# Fitting a nanobody to 8-oxo-dGTP diphosphatase

The nanobody covers a glutamate-rich helix, a neighbouring strand and nearby loops on 8-oxo-dGTP diphosphatase from Chlorobiaceae.

Target sequence: MTHLAEQARFIIDFIIIFSALTTSYHIGNVVCAIIEREGRFLIARRPLGKHLARKWEFPGSKVETGESEAEALERELIEELGVRMEIVERLMPVEHCYADRSLRLIAFHCRIAAGAPNAGEHEELRWIDIGEADDYDFPEADLPILAEYRQKIAASVQSLPGKRRGTA

Starting nanobody: EVQLVESGGGLVQAGGSLRLSCAASGSTISDYSTGWYRQAPGKQRVVVASILSSGRAVYSNSVKGRFTISRDNAKNTVYLQMNSLKPEDTAVYYCWLYQADSPDYWGQGTQVTVSS

Folding the sequences together gives this model.
Amino acid sequence: MTHLAEQARFIIDFIIIFSALTTSYHIGNVVCAIIEREGRFLIARRPLGKHLARKWEFPGSKVETGESEAEALERELIEELGVRMEIVERLMPVEHCYADRSLRLIAFHCRIAAGAPNAGEHEELRWIDIGEADDYDFPEADLPILAEYRQKIAASVQSLPGKRRGTA
Amino acid sequence: EVQLVESGGGLVQAGGSLRLSCAASGSTISDYSTGWYRQAPGKQRVVVASILSSGRAVYSNSVKGRFTISRDNAKNTVYLQMNSLKPEDTAVYYCWLYQADSPDYWGQGTQVTVSS
């Protein structure tokens, strides 16, 4: 009994130390877009052979040296989707650690100003409403973004202009 | 009053080249993001190329390596050099100007037809 507890403690300590040694590569700032149209938003399926393959994601890109967040997003959306965006709001940044890398992810609520999205290098594009989001396999870094966007939509519904009261 | 006039379209055989021009008046193009979009028959319009506010040129993947966007601030003109043209490039091409807090401006378009 005591011998097994000591071995379990050693294994747990080893896992903690090993995880710390393997979690260190920060890839920098990554921007992504929540592209809204008529109460739905766009998701894209990652292609085979990429990190997090076949998961669904918001379209996005790493911010390059000398590039602002908005420029990186505008560049990516033109290159990948063939669209120009209007940024509505920058959401709260998310720091996230995967096993082999970490990143700072910044989402922007956007609407299309010009163009129509096409899949480009993604396997599939899909327009979904927020109530459908739990049916899709997103990267862990995207989950806080979905949560903030869900709250933003809920607050917008609650703050709609007052309806005219019935004459009753 | 901002006006944009596109020119340089026409009929060309596949593999050929065209240079589109967009002459602006009533504004200074260096103050704007600018670019080209196209609309093929029966299709939605798509962005082809843009010069971002930073001055960086970006291209859709369908034209990267074949098309080059540029501008001449002294002539207040935006250009699209189109090389290695394909039948799929057949469309009406429009230039636009964009700046935050201003209306978007675009021209009447110029037809490009690429025959096989």
């Amino acid at each position: 009994m005591t011998h097994l507890a000591e071995q379990a403690r050693f294994i747990i300590d080893f896992i903690i130390i090993f995880s710390a040694l393997t979690t260190s590569y920060h890839i920098g700032n990554v921007v992504c877009a929540i592209i809204e149209r008529e109460g739905r938003f766009l998701i894209a399926r990652r292609p085979l052979g990429k990190h997090l393959a076949r998961k669904w994601e918001f379209p996005g890109s790493k911010v390059e040296t000398g590039e602002s967040e908005a420029e990186a997003l505008e560049r990516e959306l033109i290159e990948e989707l063939g669209v120009r965006m209007e940024i509505v709001e920058r959401l709260m940044p998310v720091e996230h650690c995967y096993a082999d890398r970490s990143l700072r992810l910044i989402a922007f609520h956007c609407r299309i100003a010009a163009g129509a999205p096409n899949a480009g290098e993604h396997e599939e594009l899909r327009w979904i409403d927020i109530g459908e989001a739990d049916d899709y396999d997103f990267p862990e870094a995207d989950l806080p973004i979905l949560a903030e966007y869900r709250q933003k939509i809920a607050a917008s519904v609650q703050s709609l202009p007052g309806k005219r009261r019935g004459t009753a | 009053e901002v006006q944009l006039v596109e020119s340089g379209g026409g009929l060309v055989q596949a593999g050929g080249s065209l240079r589109l021009s967009c002459a602006a008046s009533g504004s200074t193009i260096s103050d704007y993001s600018t670019g080209w979009y196209r609309q093929a028959p029966g299709k939605q319009r798509v962005v082809v190329a843009s010069i971002l506010s930073s001055g960086r040129a970006v291209y859709s993947n369908s034209v990267k390596g074949r098309f080059t966007i540029s501008r001449d601030n002294a002539k207040n003109t935006v250009y699209l050099q189109m090389n290695s043209l394909k039948p799929e490039d057949t469309a009406v091409y429009y230039c636009w100007l964009y700046q935050a807090d201003s209306p978007d401006y675009w021209g009447q378009g110029t037809q490009v037809t690429v025959s096989s």

All structures and binding effects here are computed, and only experiments could confirm them. Numbering runs sequentially along each chain, with no antibody scheme. Every substitution is in the binder, and each variant is built on and compared with the template, the best design so far.

At the outset, the binder's CDR2 loop faces the helix, while its CDR3 loop meets the target's Arg84 on the strand.

## CDR2 and the acidic helix

Is the variant with serine 33 to asparagine, leucine 52 to phenylalanine and glutamine 99 to arginine predicted to be a stronger binder?

Result: No, it is predicted to bind about as well. The larger ring at 52 keeps leucine's contact with target Glu74 and adds Glu71. Asn33 and Arg99, replacing residues without steady contacts, only graze target Glu74 and Arg84, respectively. The template is unchanged.

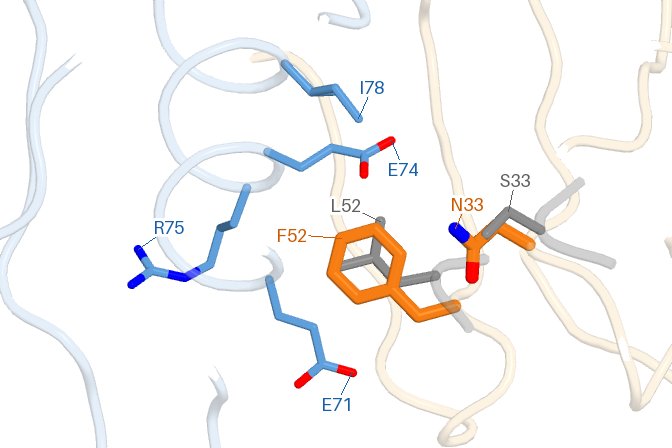
Leucine 52 to phenylalanine and serine 33 to asparagine near target Glu71 and Glu74, with old side chains gray, new ones orange and target residues blue. Only one of the repeated predictions is pictured each time, with dashes for its possible hydrogen bonds; the text goes by what most predictions agree on, which may be fewer bonds.

Which label fits leucine 52 to asparagine, arginine 56 to lysine and aspartate 104 to glycine: beneficial, detrimental or neutral?

Result: Strongly detrimental, by prediction, and no reliable pose emerges. In the template, Leu52 rests against target Glu74, Arg56 forms salt bridges with target Glu64 and Glu67, and Asp104 pairs with target Arg84. Glycine cannot supply that charge, though any of the substitutions could be responsible.

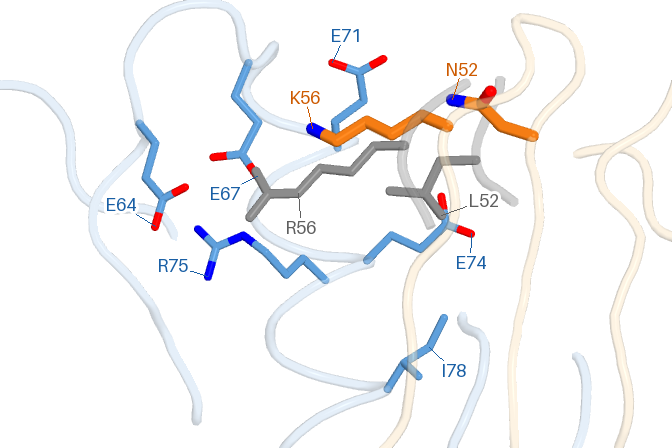
Arginine 56 to lysine and leucine 52 to asparagine near target Glu64, Glu67 and Glu74.

Would leucine 52 to phenylalanine, valine 58 to alanine and alanine 100 to tryptophan be a step backward?

Result: No, a large predicted step forward, and this becomes the template. Phe52 extends from target Glu74 to Glu71 and Arg75, whose long side chains offer carbon surface to a ring. Ala58 keeps valine's contacts with target Arg75 and Ile78 and adds Glu79. Where Ala100 had no steady partner, tryptophan lies against target Ile87, Glu89, Arg90 and Phe108, plausibly burying nonpolar surface.

The pose also shifts. Binder Ser33 and Tyr37 gain hydrogen bonds to target Glu74 and Arg84, respectively, while the framework loses its contacts with target Ala116 and a backbone bond to Gly82. The credit belongs to the combination.

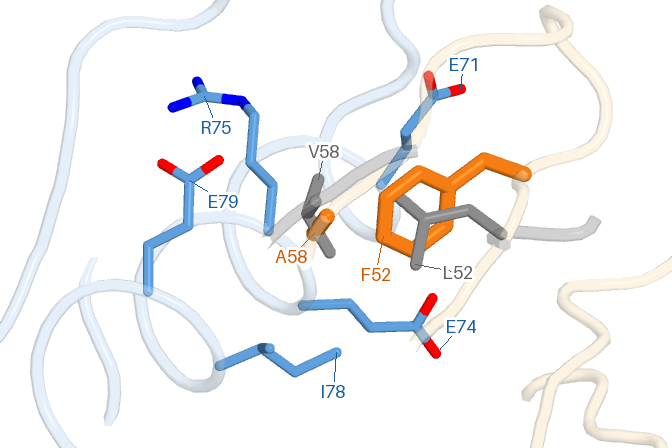
Leucine 52 to phenylalanine and valine 58 to alanine beside target Glu71, Glu74, Arg75, Ile78 and Glu79.

Could phenylalanine 52 to histidine and serine 54 to arginine cost the binder some of its grip?

Result: Yes, the modelled grip loosens sharply, leaving the pose uncertain. Histidine puts a smaller, more polar ring where Phe52 covered the helix. Arginine suits target Glu71 in charge, but may be too long to replace serine's hydrogen bond to it.

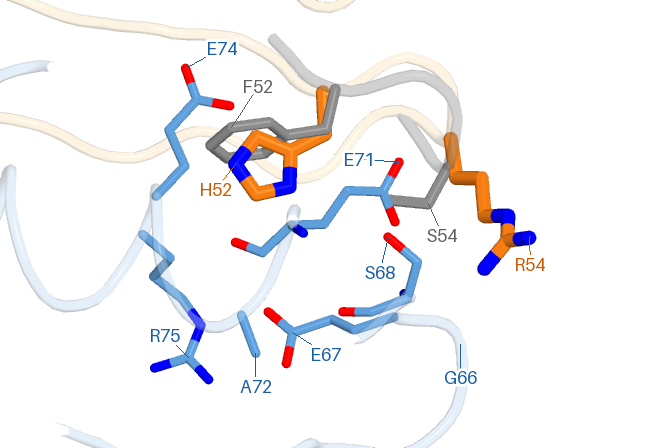
Phenylalanine 52 to histidine and serine 54 to arginine near target Glu71, Glu74 and Arg75.

Is the variant with arginine 56 to phenylalanine, tyrosine 59 to phenylalanine and aspartate 104 to tryptophan a weaker or stronger partner?

Result: Much weaker, the computation suggests, with no dependable placement. Aromatic rings cannot reproduce the salt bridges from Arg56 to target Glu64 and Glu67, or from Asp104 to target Arg84. Arg56's hydrogen bond to the target's Thr65 backbone also needs a donor. Tyr59 had only brushed the helix, so the lost charges seem likelier causes.

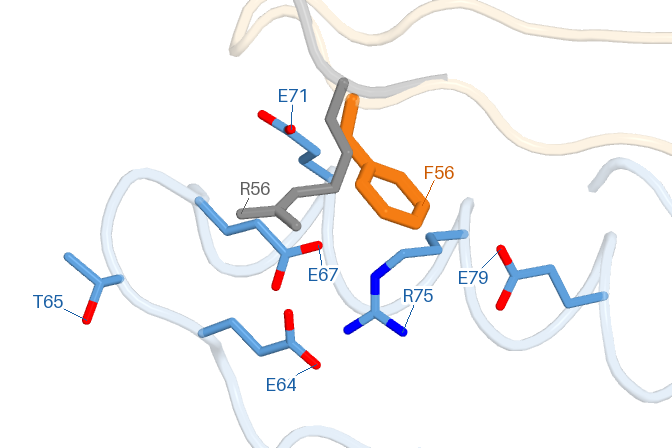
Arginine 56 to phenylalanine, laid onto the template's pose, near target Glu64, Thr65 and Glu67.

Is the variant with phenylalanine 52 to serine and alanine 58 to lysine an upgrade or a downgrade?

Result: A steep predicted downgrade, without a trustworthy pose. Serine is probably too small to cover the helix as Phe52 did. Lysine might pair with target Glu79, but could crowd Ala58's site against target Arg75 and Ile78.

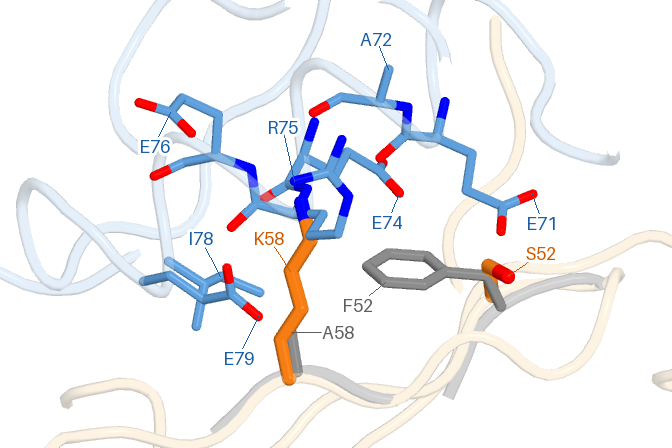
Alanine 58 to lysine and phenylalanine 52 to serine, laid onto the template's pose, near target Glu74, Arg75, Ile78 and Glu79.

Do phenylalanine 52 to isoleucine and arginine 56 to lysine make a stronger binder?

Result: No, a far weaker one is predicted, and its position is unresolved. Isoleucine stays hydrophobic but lacks the flat face that met target Glu71, Glu74 and Arg75. Lysine stays positive but lacks arginine's broad hydrogen-bonding tip. Shape may therefore matter at either site.

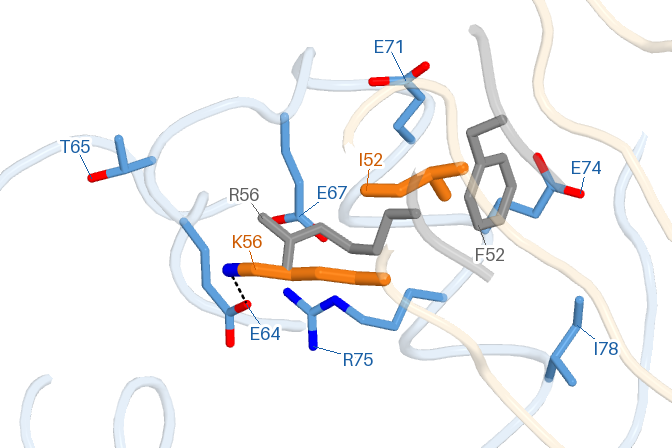
Arginine 56 to lysine and phenylalanine 52 to isoleucine near target Glu64, Glu67, Glu71 and Glu74.

## CDR3 and the strand around Arg84

Are tyrosine 59 to arginine, tryptophan 96 to valine and aspartate 104 to glutamate together beneficial, detrimental or neutral?

Result: Highly detrimental in the prediction. Arg59 skims the helix as tyrosine did, and Glu104 preserves the salt bridge to target Arg84, but Val96 loses tryptophan's contact with that arginine. Binder Ser33 also releases target Glu74, and Trp100 leaves target Arg90 and Phe108. The missing ring at 96 may unsettle the wider interface.

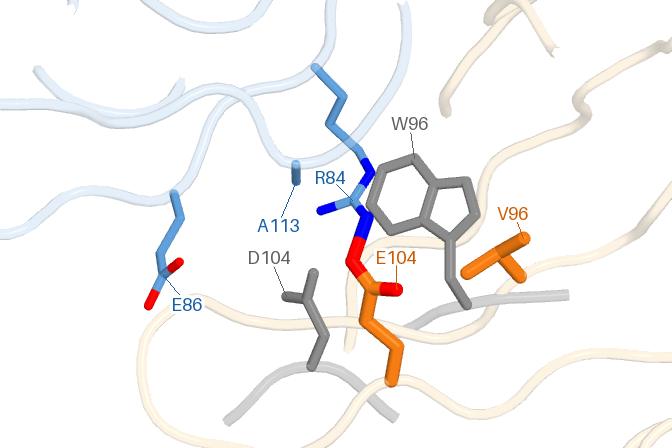
Aspartate 104 to glutamate and tryptophan 96 to valine beside target Arg84 and Glu86.

Would alanine 57 to tyrosine and tryptophan 100 to isoleucine set the binder back?

Result: Yes, predicted binding worsens greatly. Position 57 stays marginal to target Glu79. Ile100 gives up tryptophan's patch around target Ile87 and Phe108 and merely grazes Ala70, while binder Tyr37 loses target Arg84 and Ala114. Isoleucine seems too small to span that patch.

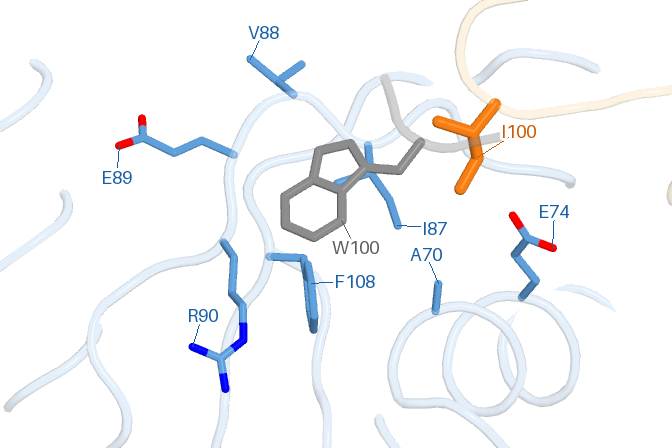
Tryptophan 100 to isoleucine near target Ala70, Ile87, Arg90 and Phe108.

Could serine 53 to glycine and tyrosine 98 to asparagine loosen the binder's hold?

Result: Yes, the computed hold loosens. Tyr98 lay against target Glu74, Arg84 and Glu86 and hydrogen-bonded to the Ile87 backbone; the shorter asparagine retains only Arg84. Binder Trp100 also loses target Arg90 and Phe108. Position 53 stays peripheral, and a new bond from the binder's Ser54 backbone to target Glu71 apparently cannot compensate.

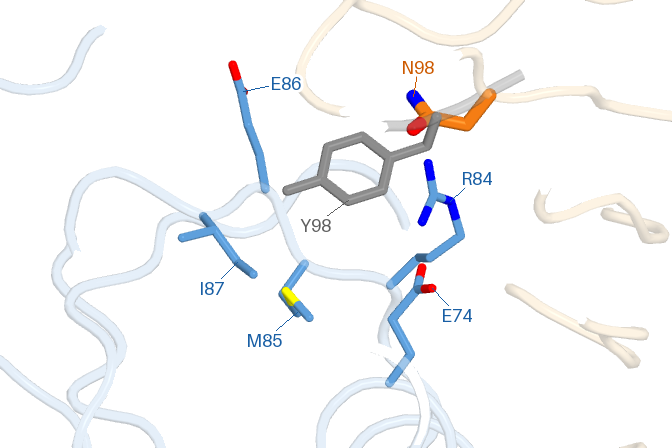
Tyrosine 98 to asparagine near target Glu74, Arg84, Glu86 and Ile87.

Do serine 53 to proline and tyrosine 98 to phenylalanine make a weaker or stronger partner?

Result: Weaker, it appears from the modelling. Pro53 sits closer against target Glu71 than serine did, and Phe98 keeps target Glu74 and Arg84, but loses Glu86 and the Ile87 bond. Binder Arg56 also releases target Glu64. Both replacements for Tyr98 lose the Ile87 bond, suggesting that its hydroxyl matters, although position 53 changes each time too.

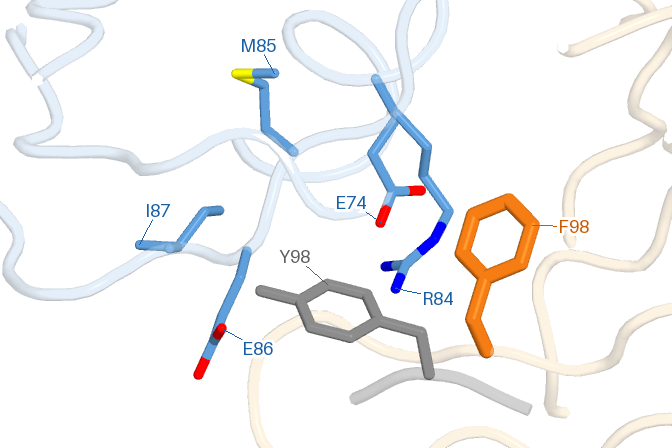
Tyrosine 98 to phenylalanine near target Glu74, Arg84, Glu86 and Ile87.

## Across the helix and strand

Do serine 50 to alanine, phenylalanine 52 to asparagine and serine 54 to leucine amount to an upgrade or a downgrade?

Result: A major computed downgrade, with no convincing pose. Ser50 had little contact with target Ile78. Removing the Phe52 ring and the Ser54 hydroxyl that bonded to target Glu71 probably costs more.

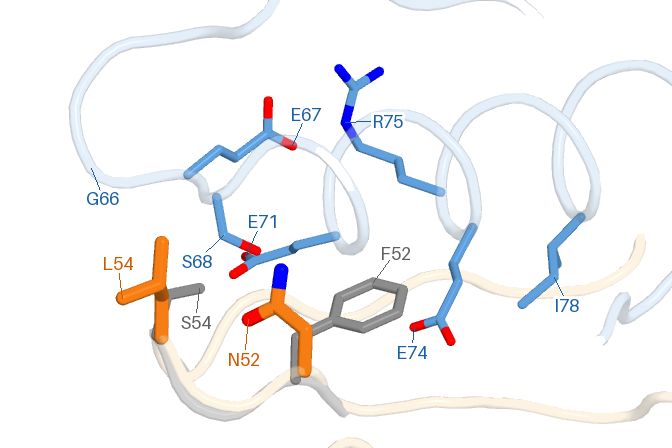
Phenylalanine 52 to asparagine and serine 54 to leucine, laid onto the template's pose, near target Glu71, Glu74 and Arg75.

Is the variant with arginine 56 to tyrosine and tryptophan 100 to glutamine a stronger binder?

Result: No, it is expected to be far weaker, and cannot be placed reliably. Tyrosine lacks the charge that paired with target Glu64 and Glu67, while glutamine offers little nonpolar surface for target Ile87 and Phe108. Either loss could contribute.

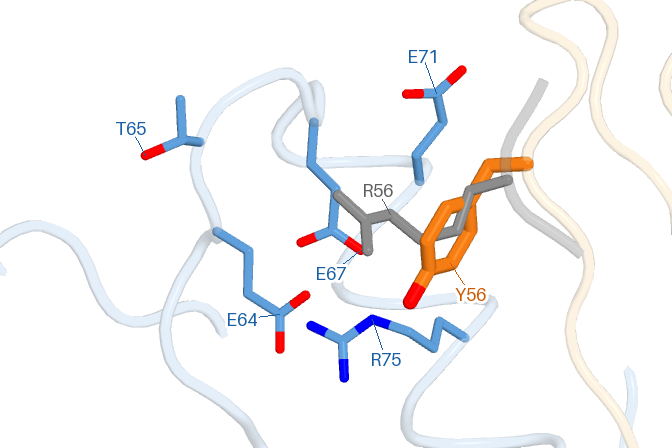
Arginine 56 to tyrosine near target Glu64, Thr65 and Glu67.

Which label suits serine 53 to threonine with aspartate 101 to glycine: beneficial, detrimental or neutral?

Result: Beneficial, as predicted, and this becomes the template. Position 53 still only grazes target Glu71, and 101 has no steady contact before or after. Binder Val47 gains contact with target Gly82, while Arg56 loses target Glu64. These contacts do not explain the gain; glycine might ease the loop's bend beside Trp100.

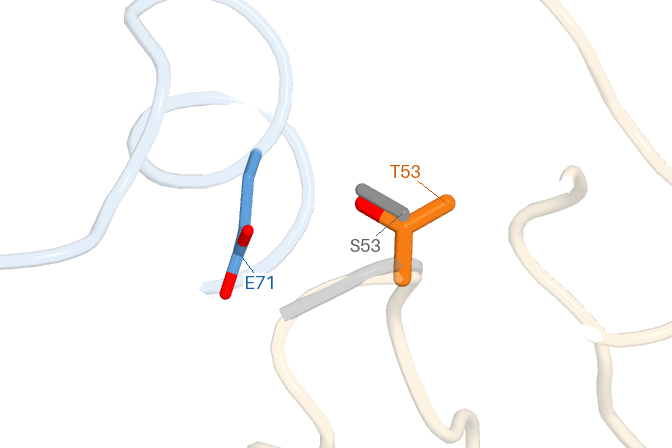
Serine 53 to threonine beside target Glu71.

Would alanine 57 to serine and tryptophan 96 to arginine be a step backward?

Result: Yes, modelled binding worsens severely. Position 57 remains at the fringe of target Glu79. Arg96 only brushes target Arg84 and Met85, bringing a like charge where tryptophan offered a ring. Binder Tyr37 loses its bond to Arg84 and contact with target Ala114, and binder Arg45 its bond to target Ala113. Binder Trp106 now meets Arg84 and Arg56 regains target Glu64, apparently without making up the loss.

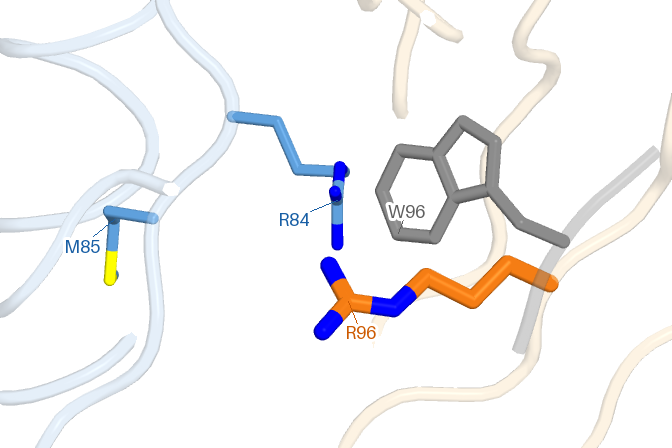
Tryptophan 96 to arginine beside target Arg84 and Met85.

## The whole interface

The best design carries leucine 52 to phenylalanine, serine 53 to threonine, valine 58 to alanine, alanine 100 to tryptophan and aspartate 101 to glycine. It is predicted to bind far better than the start, with a confidently modelled interface.

Final nanobody: EVQLVESGGGLVQAGGSLRLSCAASGSTISDYSTGWYRQAPGKQRVVVASIFTSGRAAYSNSVKGRFTISRDNAKNTVYLQMNSLKPEDTAVYYCWLYQWGSPDYWGQGTQVTVSS

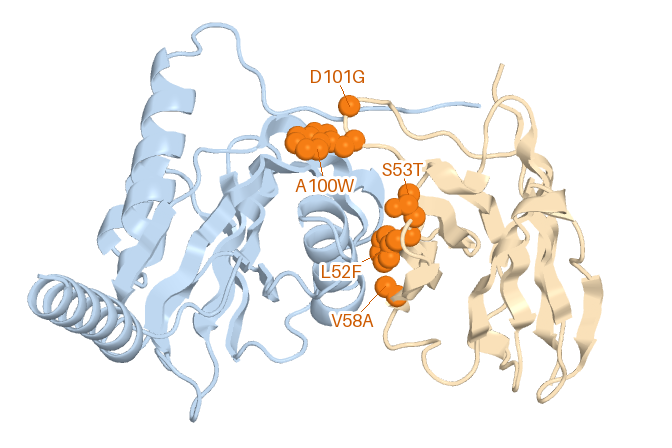
The final complex, with the target pale blue, the binder pale orange and side chains that differ from the start as orange spheres.

Because substitutions always come in groups, preferences at single positions are inferences. Along the target's helix, the predictions favor a nonpolar ring at binder position 52 over Glu71, Glu74 and Arg75, a small side chain at 58 against Ile78, and serines at 33 and 54 for hydrogen bonds to the glutamates. Arginine is favored at 56, where it finally pairs with target Glu67 and Glu71.

Along the strand, they favor surrounding target Arg84 with binder Tyr37, Trp96, Tyr98 and an acidic residue at 104. Tyr98 also bonds to the target's Ile87 backbone, and Trp100 covers target Ile87, Arg90 and Phe108. The predictions argue against shrinking the aromatics at 52, 96, 98 and 100, exchanging the charges at 56 and 104 for rings, lengthening 54 or 58, and placing a positive charge at 96.